User: The target is the flagellar protein FliT from Paraburkholderia phymatum.

Target sequence: MANDALTRAYGLTKELESVALQGDWTRAASLVEACSPLFRQLAPEQSAEALDMIREIHRINASVMQRAHASRDELAARQNEAISKIEAARQYQITGIMSARSR

Starting binder: MSEFEEYKEEFRELLRQLREARERAKELNPEQAEQFRKFDAAVLFQWLFAFARERGDRDAFLEILEELIEFLKESGIDVDEFKEEIEELLEELE

The predicted pose of the binder on its target:
């Protein structure tokens, strides 16, 4: 394997797998963005060994996508709970403000 | 069966997962939603670049291109962000 760009992309993808387990999606996005230019550097034709590595990168990305689904669900639930508490409190305050409102 | 049919099914499954991800992101604050949007887009185009290199088939790429563009528009993703990458792939597959 003499393809430096693909080897680096694979290394970043392994790091992405670890970062996704930590739930650090800001860094996860940065890692995937770093892979894009490396894939653009690949020659049009690839060896069988390179194709195997590309397939492995796809499998890892699919697994990370599943963890991202779970993370989004968790974040949405926490945010909806927090928003509901804030909205309940604001309804009492807004009702008071609207009743005494002047321009 | 054919290698192309297997790759098309993987692409469509990826789009299905990304549509689900988009729906989940609607309840996130805008800053977090944008981070996941960038992640999702990067994964999608990484797959496309790899597909082009793996297949090297312009006709196969064109068949999935309409689905890709429709997905980007549905997702509110600026297609112009990726216009140069798409055109580059089309030129290399010619």
């Amino acid at each position: 394997m003499a393809n430096d760009a693909l080897t680096r992309a694979y290394g970043l993808t392994k790091e992405l797998e670890s970062v996704a387990l930590q739930g650090d999606w800001t860094r996860a996005a940065s890692l995937v963005e770093a892979c894009s230019p490396l894939f653009r550097q690949l020659a049009p034709e690839q060896s069988a060994e390179a194709l195997d590595m590309i397939r492995e990168i796809h499998r890892i990305n699919a697994s990370v996508m599943q963890r991202a689904h779970a993370s989004r669900d968790e974040l949405a639930a926490r945010q909806n709970e927090a928003i509901s508490k804030i909205e309940a409190a604001r309804q009492y305050q807004i009702t008071g403000i609207m009743s005494a409102r002047s321009r | 069966m054919s290698e192309f049919e297997e790759y098309k099914e993987e692409f469509r499954e990826l789009l299905r997962q990304l549509r689900e991800a988009r729906e989940r992101a609607k309840e996130l604050n805008p800053e977090q939603a944008e981070q996941f949007r960038k992640f999702d887009a990067a994964v999608l185009f990484q797959w496309l670049f790899a597909f082009a290199r793996e297949r090297g088939d312009r006709d196969a790429f064109l068949e999935i291109l309409e689905e890709l563009i429709e997905f980007l528009k549905e997702s509110g993703i600026d297609v112009d962000e990726f216009k140069e990458e798409i055109e580059e792939l089309l030129e290399e597959l010619e």

All structures and binding effects here come from computer prediction rather than laboratory measurement.

Can R24Y with F36H be regarded as beneficial for engaging the target?

Model: No, the pair is predicted to be highly detrimental. In the starting binder, Arg24 on helix 1 forms a salt bridge with the target's Asp73, and Phe36 on helix 2 nestles among its Trp25, Ala68, Arg72 and Leu75. The variant has no reliable placement, and either replacement could be responsible.

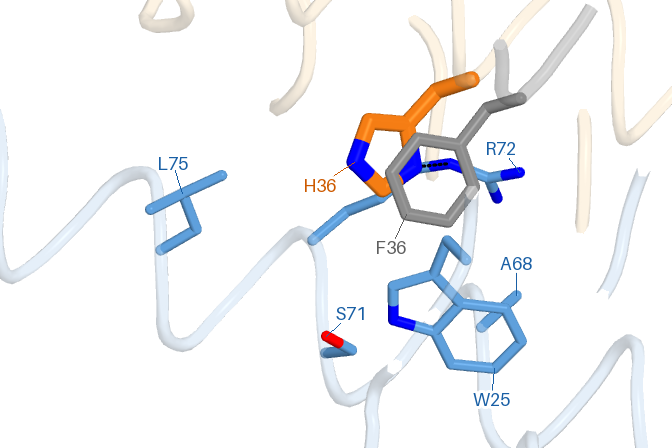
F36H near the target's Trp25, Arg72 and Leu75, with the old side chain gray, the new one orange and target residues blue. Each close-up shows one of several predicted models, with close polar atoms joined by dashes; a bond that most other predictions lack is treated as absent in the text.

User: Does V43W make this a weaker binder?

Model: No, a stronger one in the prediction, and it becomes the baseline. Val43 on helix 2 touches the target's Val32 and Met65. Tryptophan lies against Met65 and Asn61 and hydrogen-bonds to the Asn61 backbone. Its broad ring and NH donor probably explain the gain.

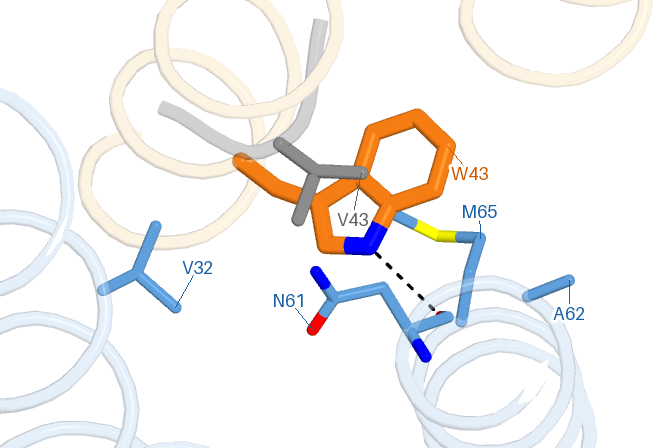
V43W beside the target's Val32, Asn61 and Met65.

User: How would you classify the effect of L28I on binding?

Model: Predicted binding is essentially unchanged, so the baseline stays. Either side chain in this binder loop covers the target's Leu75 and Ala76, suggesting that branching matters little here.

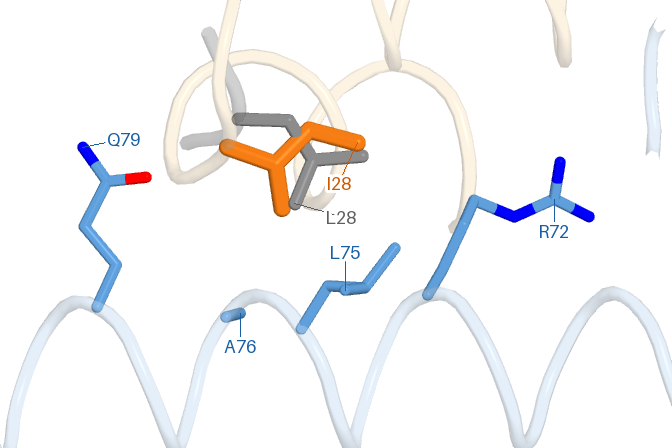
L28I beside the target's Leu75 and Ala76.

User: Is A25Y beneficial?

Model: No, it is predicted to be very detrimental. Ala25 on helix 1 only grazes the target's Arg72. Tyrosine makes fuller contact, but binder Arg24 loses its contact with Arg72, and binder Trp47 and Glu54 lose the target's His58 and Arg55. The bulky ring may shift the whole binder.

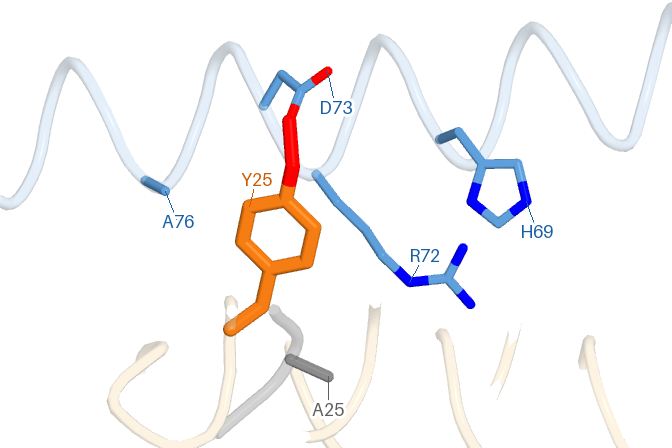
A25Y near the target's Arg72 and Asp73.

User: Do F36Q and W43M together weaken binding?

Model: Yes, the predicted weakening is large. Both helix 2 rings give way to flexible chains, and no dependable complex emerges. Losing aromatic surface is a plausible cause, though the two effects cannot be separated.

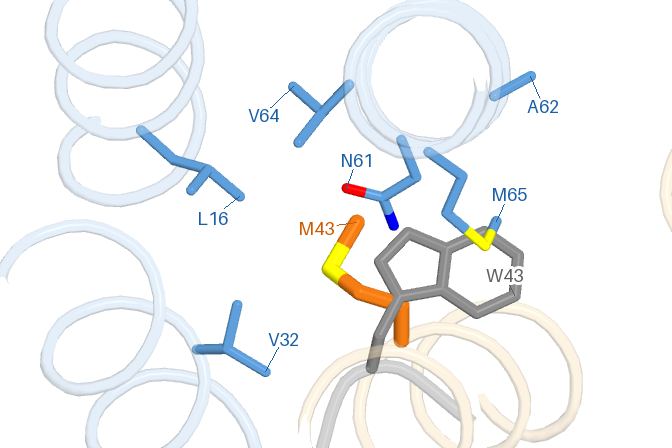
W43M near the target's Val32, Asn61 and Met65.

User: Does F36H with W43Y increase binding, decrease it or leave it unchanged?

Model: Predicted binding decreases sharply. Both positions stay aromatic, yet the binder's placement is again uncertain. Histidine is smaller and more polar than phenylalanine, and tyrosine lacks tryptophan's ring NH, so aromaticity alone seems insufficient.

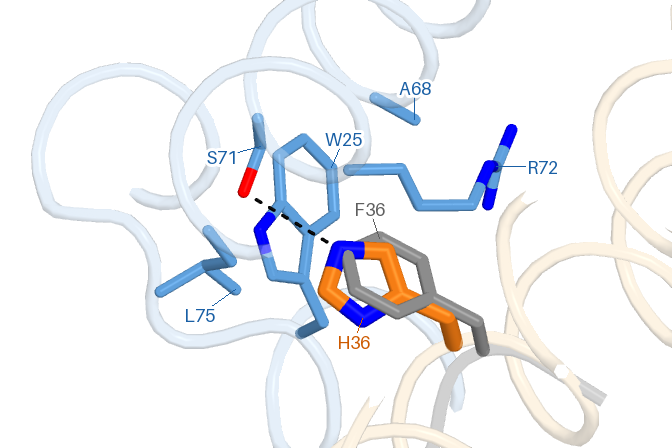
F36H among the target's Trp25, Ala68, Arg72 and Leu75.

User: Would F36V with A42S help engagement?

Model: No, the pair is predicted to hurt badly. Valine shortens the binder's reach toward the target's Trp25 and Leu75, while serine adds a hydroxyl where Ala42, also on helix 2, meets the target's Val32 and Glu33. With no trustworthy pose, the cause stays open.

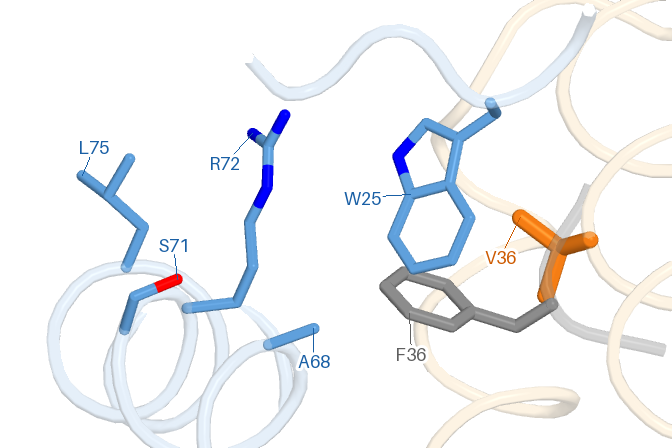
F36V near the target's Trp25 and Leu75.

User: Do A25N and A50I make a weaker binder?

Model: No, a stronger one as modelled, and both enter the baseline. Asn25 hydrogen-bonds to the target's Arg72, with less bulk than the earlier tyrosine. On helix 2, Ile50 keeps alanine's contact with the target's Phe39 and also reaches His58, plausibly filling spare room. Either or both could supply the gain.

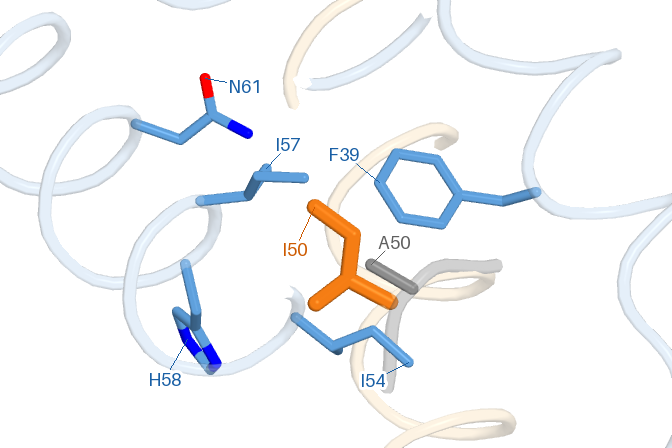
A50I near the target's Phe39, Ile57 and His58.

User: How does F36D with E54M affect binding?

Model: Predicted binding decreases greatly, with no credible complex. Aspartate puts a charge into Phe36's largely nonpolar site. Methionine removes the helix 2 carboxylate that pairs with the target's Arg55 and hydrogen-bonds to its His58. Both could be costly.

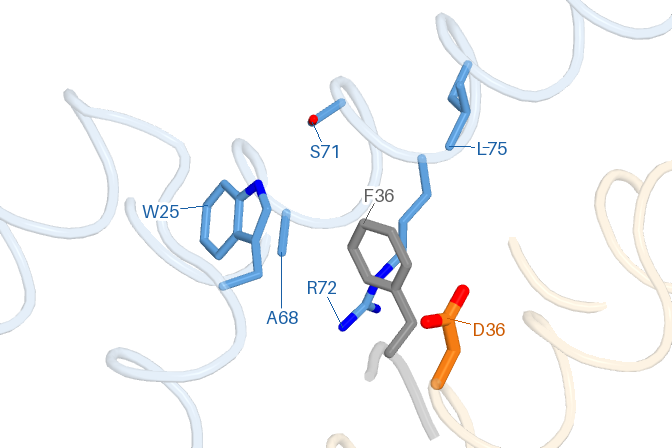
F36D among the target's Trp25, Ala68 and Leu75.

User: Can D40Y with Q46N be considered beneficial?

Model: No, this helix 2 pair is predicted to be detrimental. Tyr40 reaches the target's Met65, Ala68 and His69 but gives up Asp40's salt bridge to Arg72. Binder Asn25 also loses its bond to that arginine, and binder Arg24 sits near it, positive against positive. Asn46 lacks glutamine's hydrogen bond to the target's Asn61.

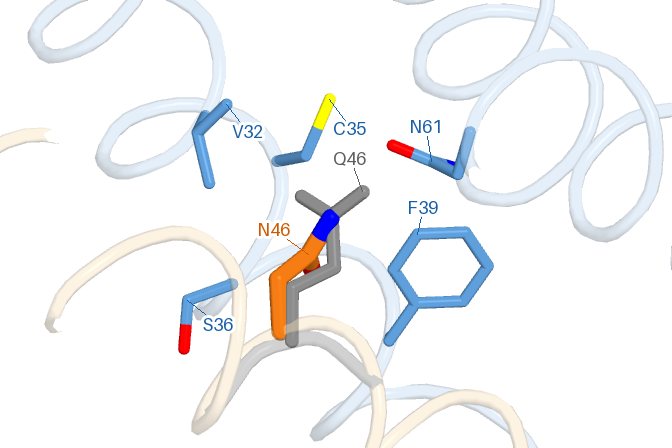
Q46N near the target's Val32, Phe39 and Asn61.

User: Does Q46N alone weaken the binder?

Model: No, predicted binding is stronger, making this the baseline. The shorter amide keeps the target's Val32 but loses its Phe39 and the Asn61 bond, so the contacts do not explain the gain. The result does implicate D40Y in the previous round's decline.

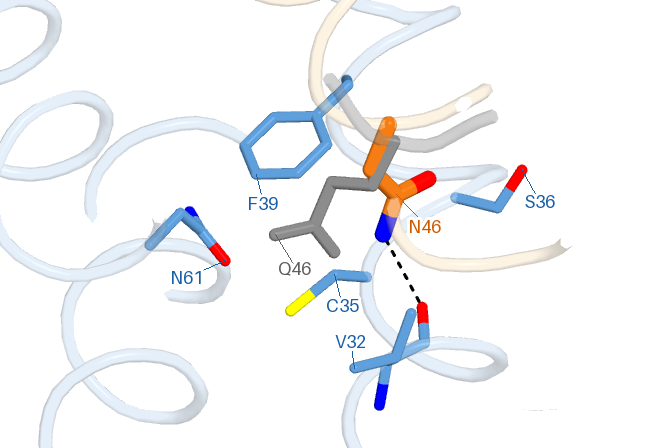
Q46N beside the target's Val32, Ser36 and Asn61.

User: How would you classify N29D?

Model: Predicted binding is about the same, and Asn29 stays. This loop residue has no consistent partner in the baseline, whereas aspartate hydrogen-bonds to the target's Gln79. Such bonds at the edge may gain little over bonds to water.

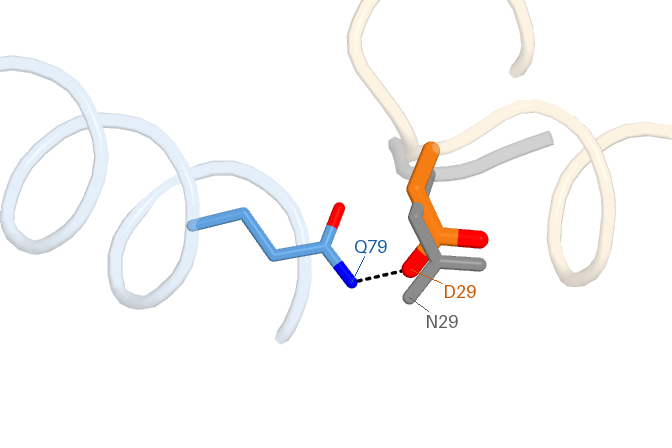
N29D beside the target's Gln79.

User: Is R37L good for engagement?

Model: No, it is predicted to be detrimental. Neither residue at this helix 2 position keeps contact with the target, so the interface offers no explanation. Arginine might support the binder's own fold.

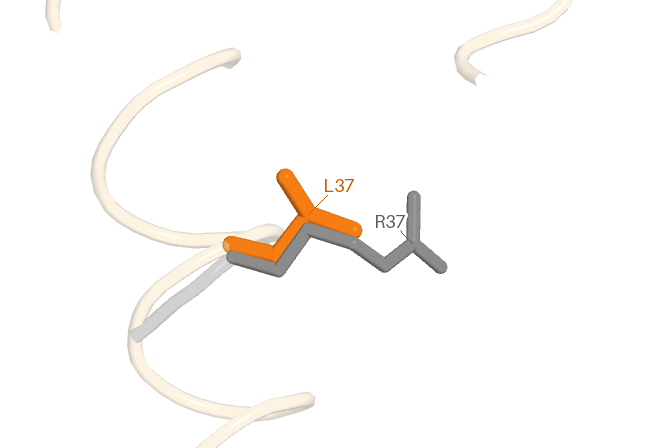
R37L, with no target residue close enough to draw.

User: Do F36Y and W43I give a weaker binder?

Model: Yes, much weaker by prediction. Tyr36 retains the target's Arg72 but loses Trp25, Ala68 and Leu75, perhaps because its hydroxyl fits poorly. Ile43 touches the target's Val32, Asn61 and Met65 but cannot make tryptophan's backbone bond.

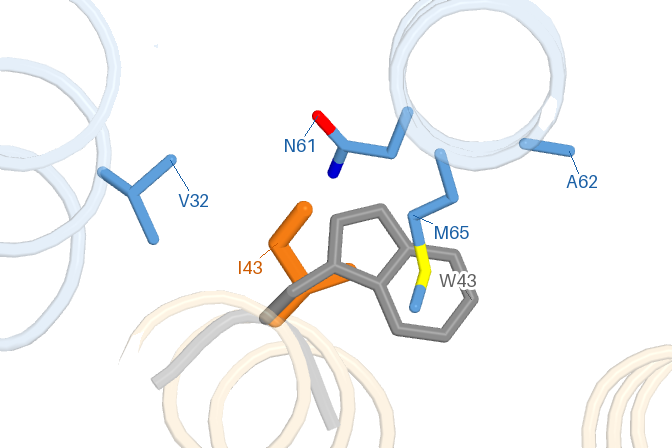
W43I near the target's Val32, Asn61 and Met65.

User: What does R37L with W43I do to binding?

Model: It causes a large predicted decrease. Leu37 still has no lasting target contact, and Ile43 again lacks the bond to the target's Asn61. Binder Ala21 and Arg24 also slip off the target's Arg72. Several new contacts with its Met65 apparently fail to compensate.

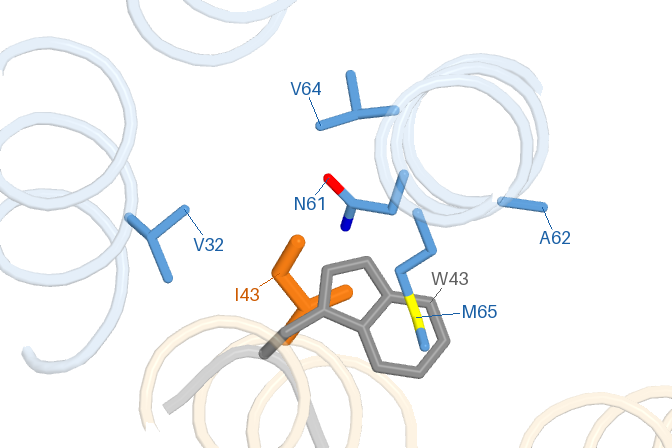
W43I beside the target's Asn61, Val64 and Met65.

User: Is Q17E with L18A beneficial?

Model: No, this helix 1 pair is predicted to be strongly detrimental. Glu17 hydrogen-bonds to the target's Gln66 and His69, which glutamine only brushes, but Ala18 loses leucine's contact with its Met65. The lost hydrophobic cover may outweigh the new bonds.

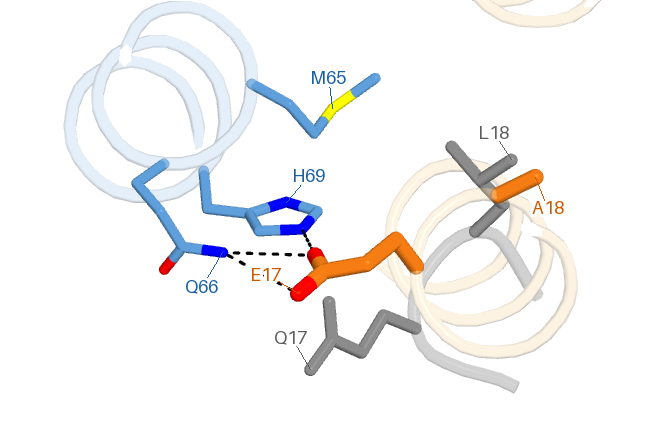
Q17E and L18A near the target's Met65, Gln66 and His69.

User: Does L18A with F49Q weaken binding?

Model: Yes, greatly in the prediction. Ala18 again leaves the target's Met65. On helix 2, Gln49 trades phenylalanine's contact with the target's Arg40 for a hydrogen bond to Ser36, and binder Arg53 loses its bond to the target's Leu42 backbone. L18A is shared with the previous round, making it a suspect, but is never tested alone.

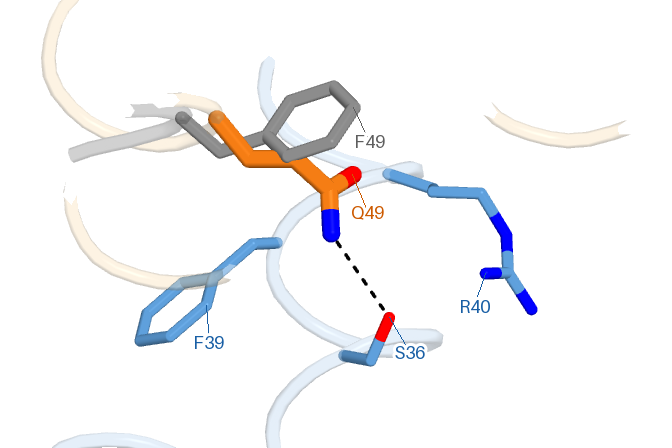
F49Q near the target's Ser36, Phe39 and Arg40.

User: How would you classify W47R with E88Q?

Model: Predicted binding is decreased. Trp47 on helix 2 rests against the target's His58 and hydrogen-bonds to it, while arginine scarcely reaches it. On helix 4, Gln88 turns a salt bridge with the target's Arg40 into a hydrogen bond, and binder Glu85 loses its bridge there too. Either loss could matter.

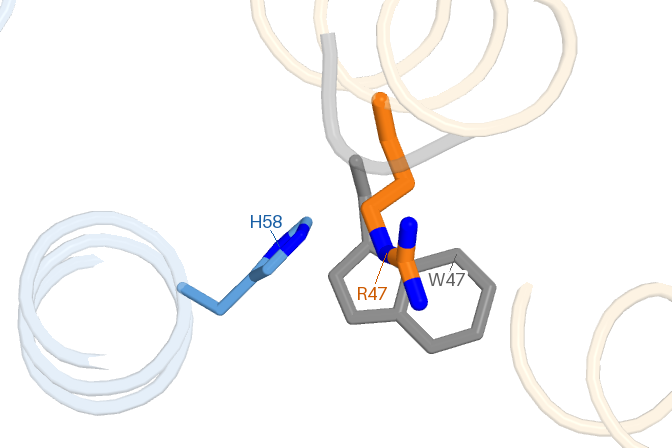
W47R beside the target's His58.

User: Can W43I alone be regarded as beneficial?

Model: No, it is predicted to be detrimental, though less so than when paired with F36Y or R37L. Isoleucine touches the target's Val32, Asn61 and Met65 without bonding to the Asn61 backbone. As with the original valine, a branched hydrocarbon seems a poor substitute for tryptophan.

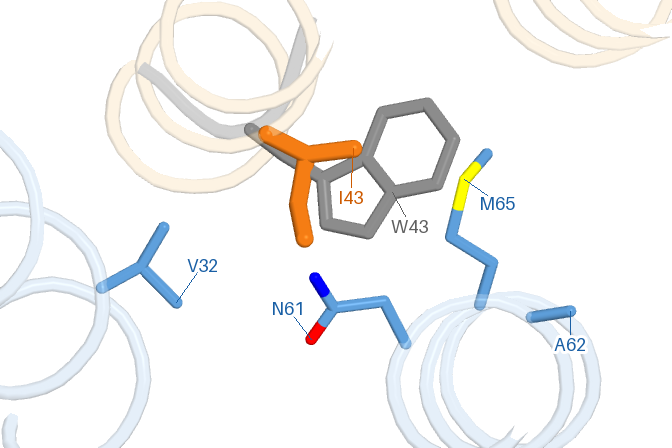
W43I among the target's Val32, Asn61, Ala62 and Met65.

User: Which design is best overall, and what does this target want?

Model: The best carries A25N, V43W, Q46N and A50I. It is predicted to bind far better than the start, with a confidently modelled interface.

Final binder: MSEFEEYKEEFRELLRQLREARERNKELNPEQAEQFRKFDAAWLFNWLFIFARERGDRDAFLEILEELIEFLKESGIDVDEFKEEIEELLEELE

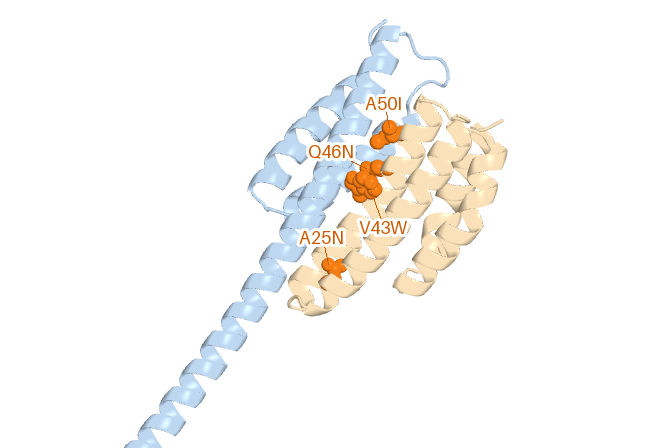
The final complex, with the target pale blue, the binder pale orange and side chains that differ from the start as orange spheres.

The predictions favor a largely hydrophobic face on binder helix 2. Trp43, against the target's Asn61 and Met65, has the most direct support. Phe36 fills the site by the target's Trp25 and Leu75, and every variant replacing it fares far worse, although each carries a second replacement. Binder Phe39, never varied, covers the target's Trp25, Val32 and Val64. Binder Leu18, Trp47, Phe49 and Ile50 extend this surface, on evidence from paired replacements, and position 28 accepts leucine or isoleucine.

Around that face, the predictions favor complementary charges: binder Asp40 with the target's Arg72, Arg24 with its Asp73, Glu54 with its Arg55, and Glu85 and Glu88 with its Arg40. They also prefer Asn46 and Arg37, for reasons the contacts leave unclear. Asn25 is compatible, though its bond to the target's Arg72 does not persist in the final model.

They argue against tyrosine at binder positions 25 and 40, against shrinking the hydrophobic anchors, and against trading those anchors or salt bridges for extra hydrogen bonds.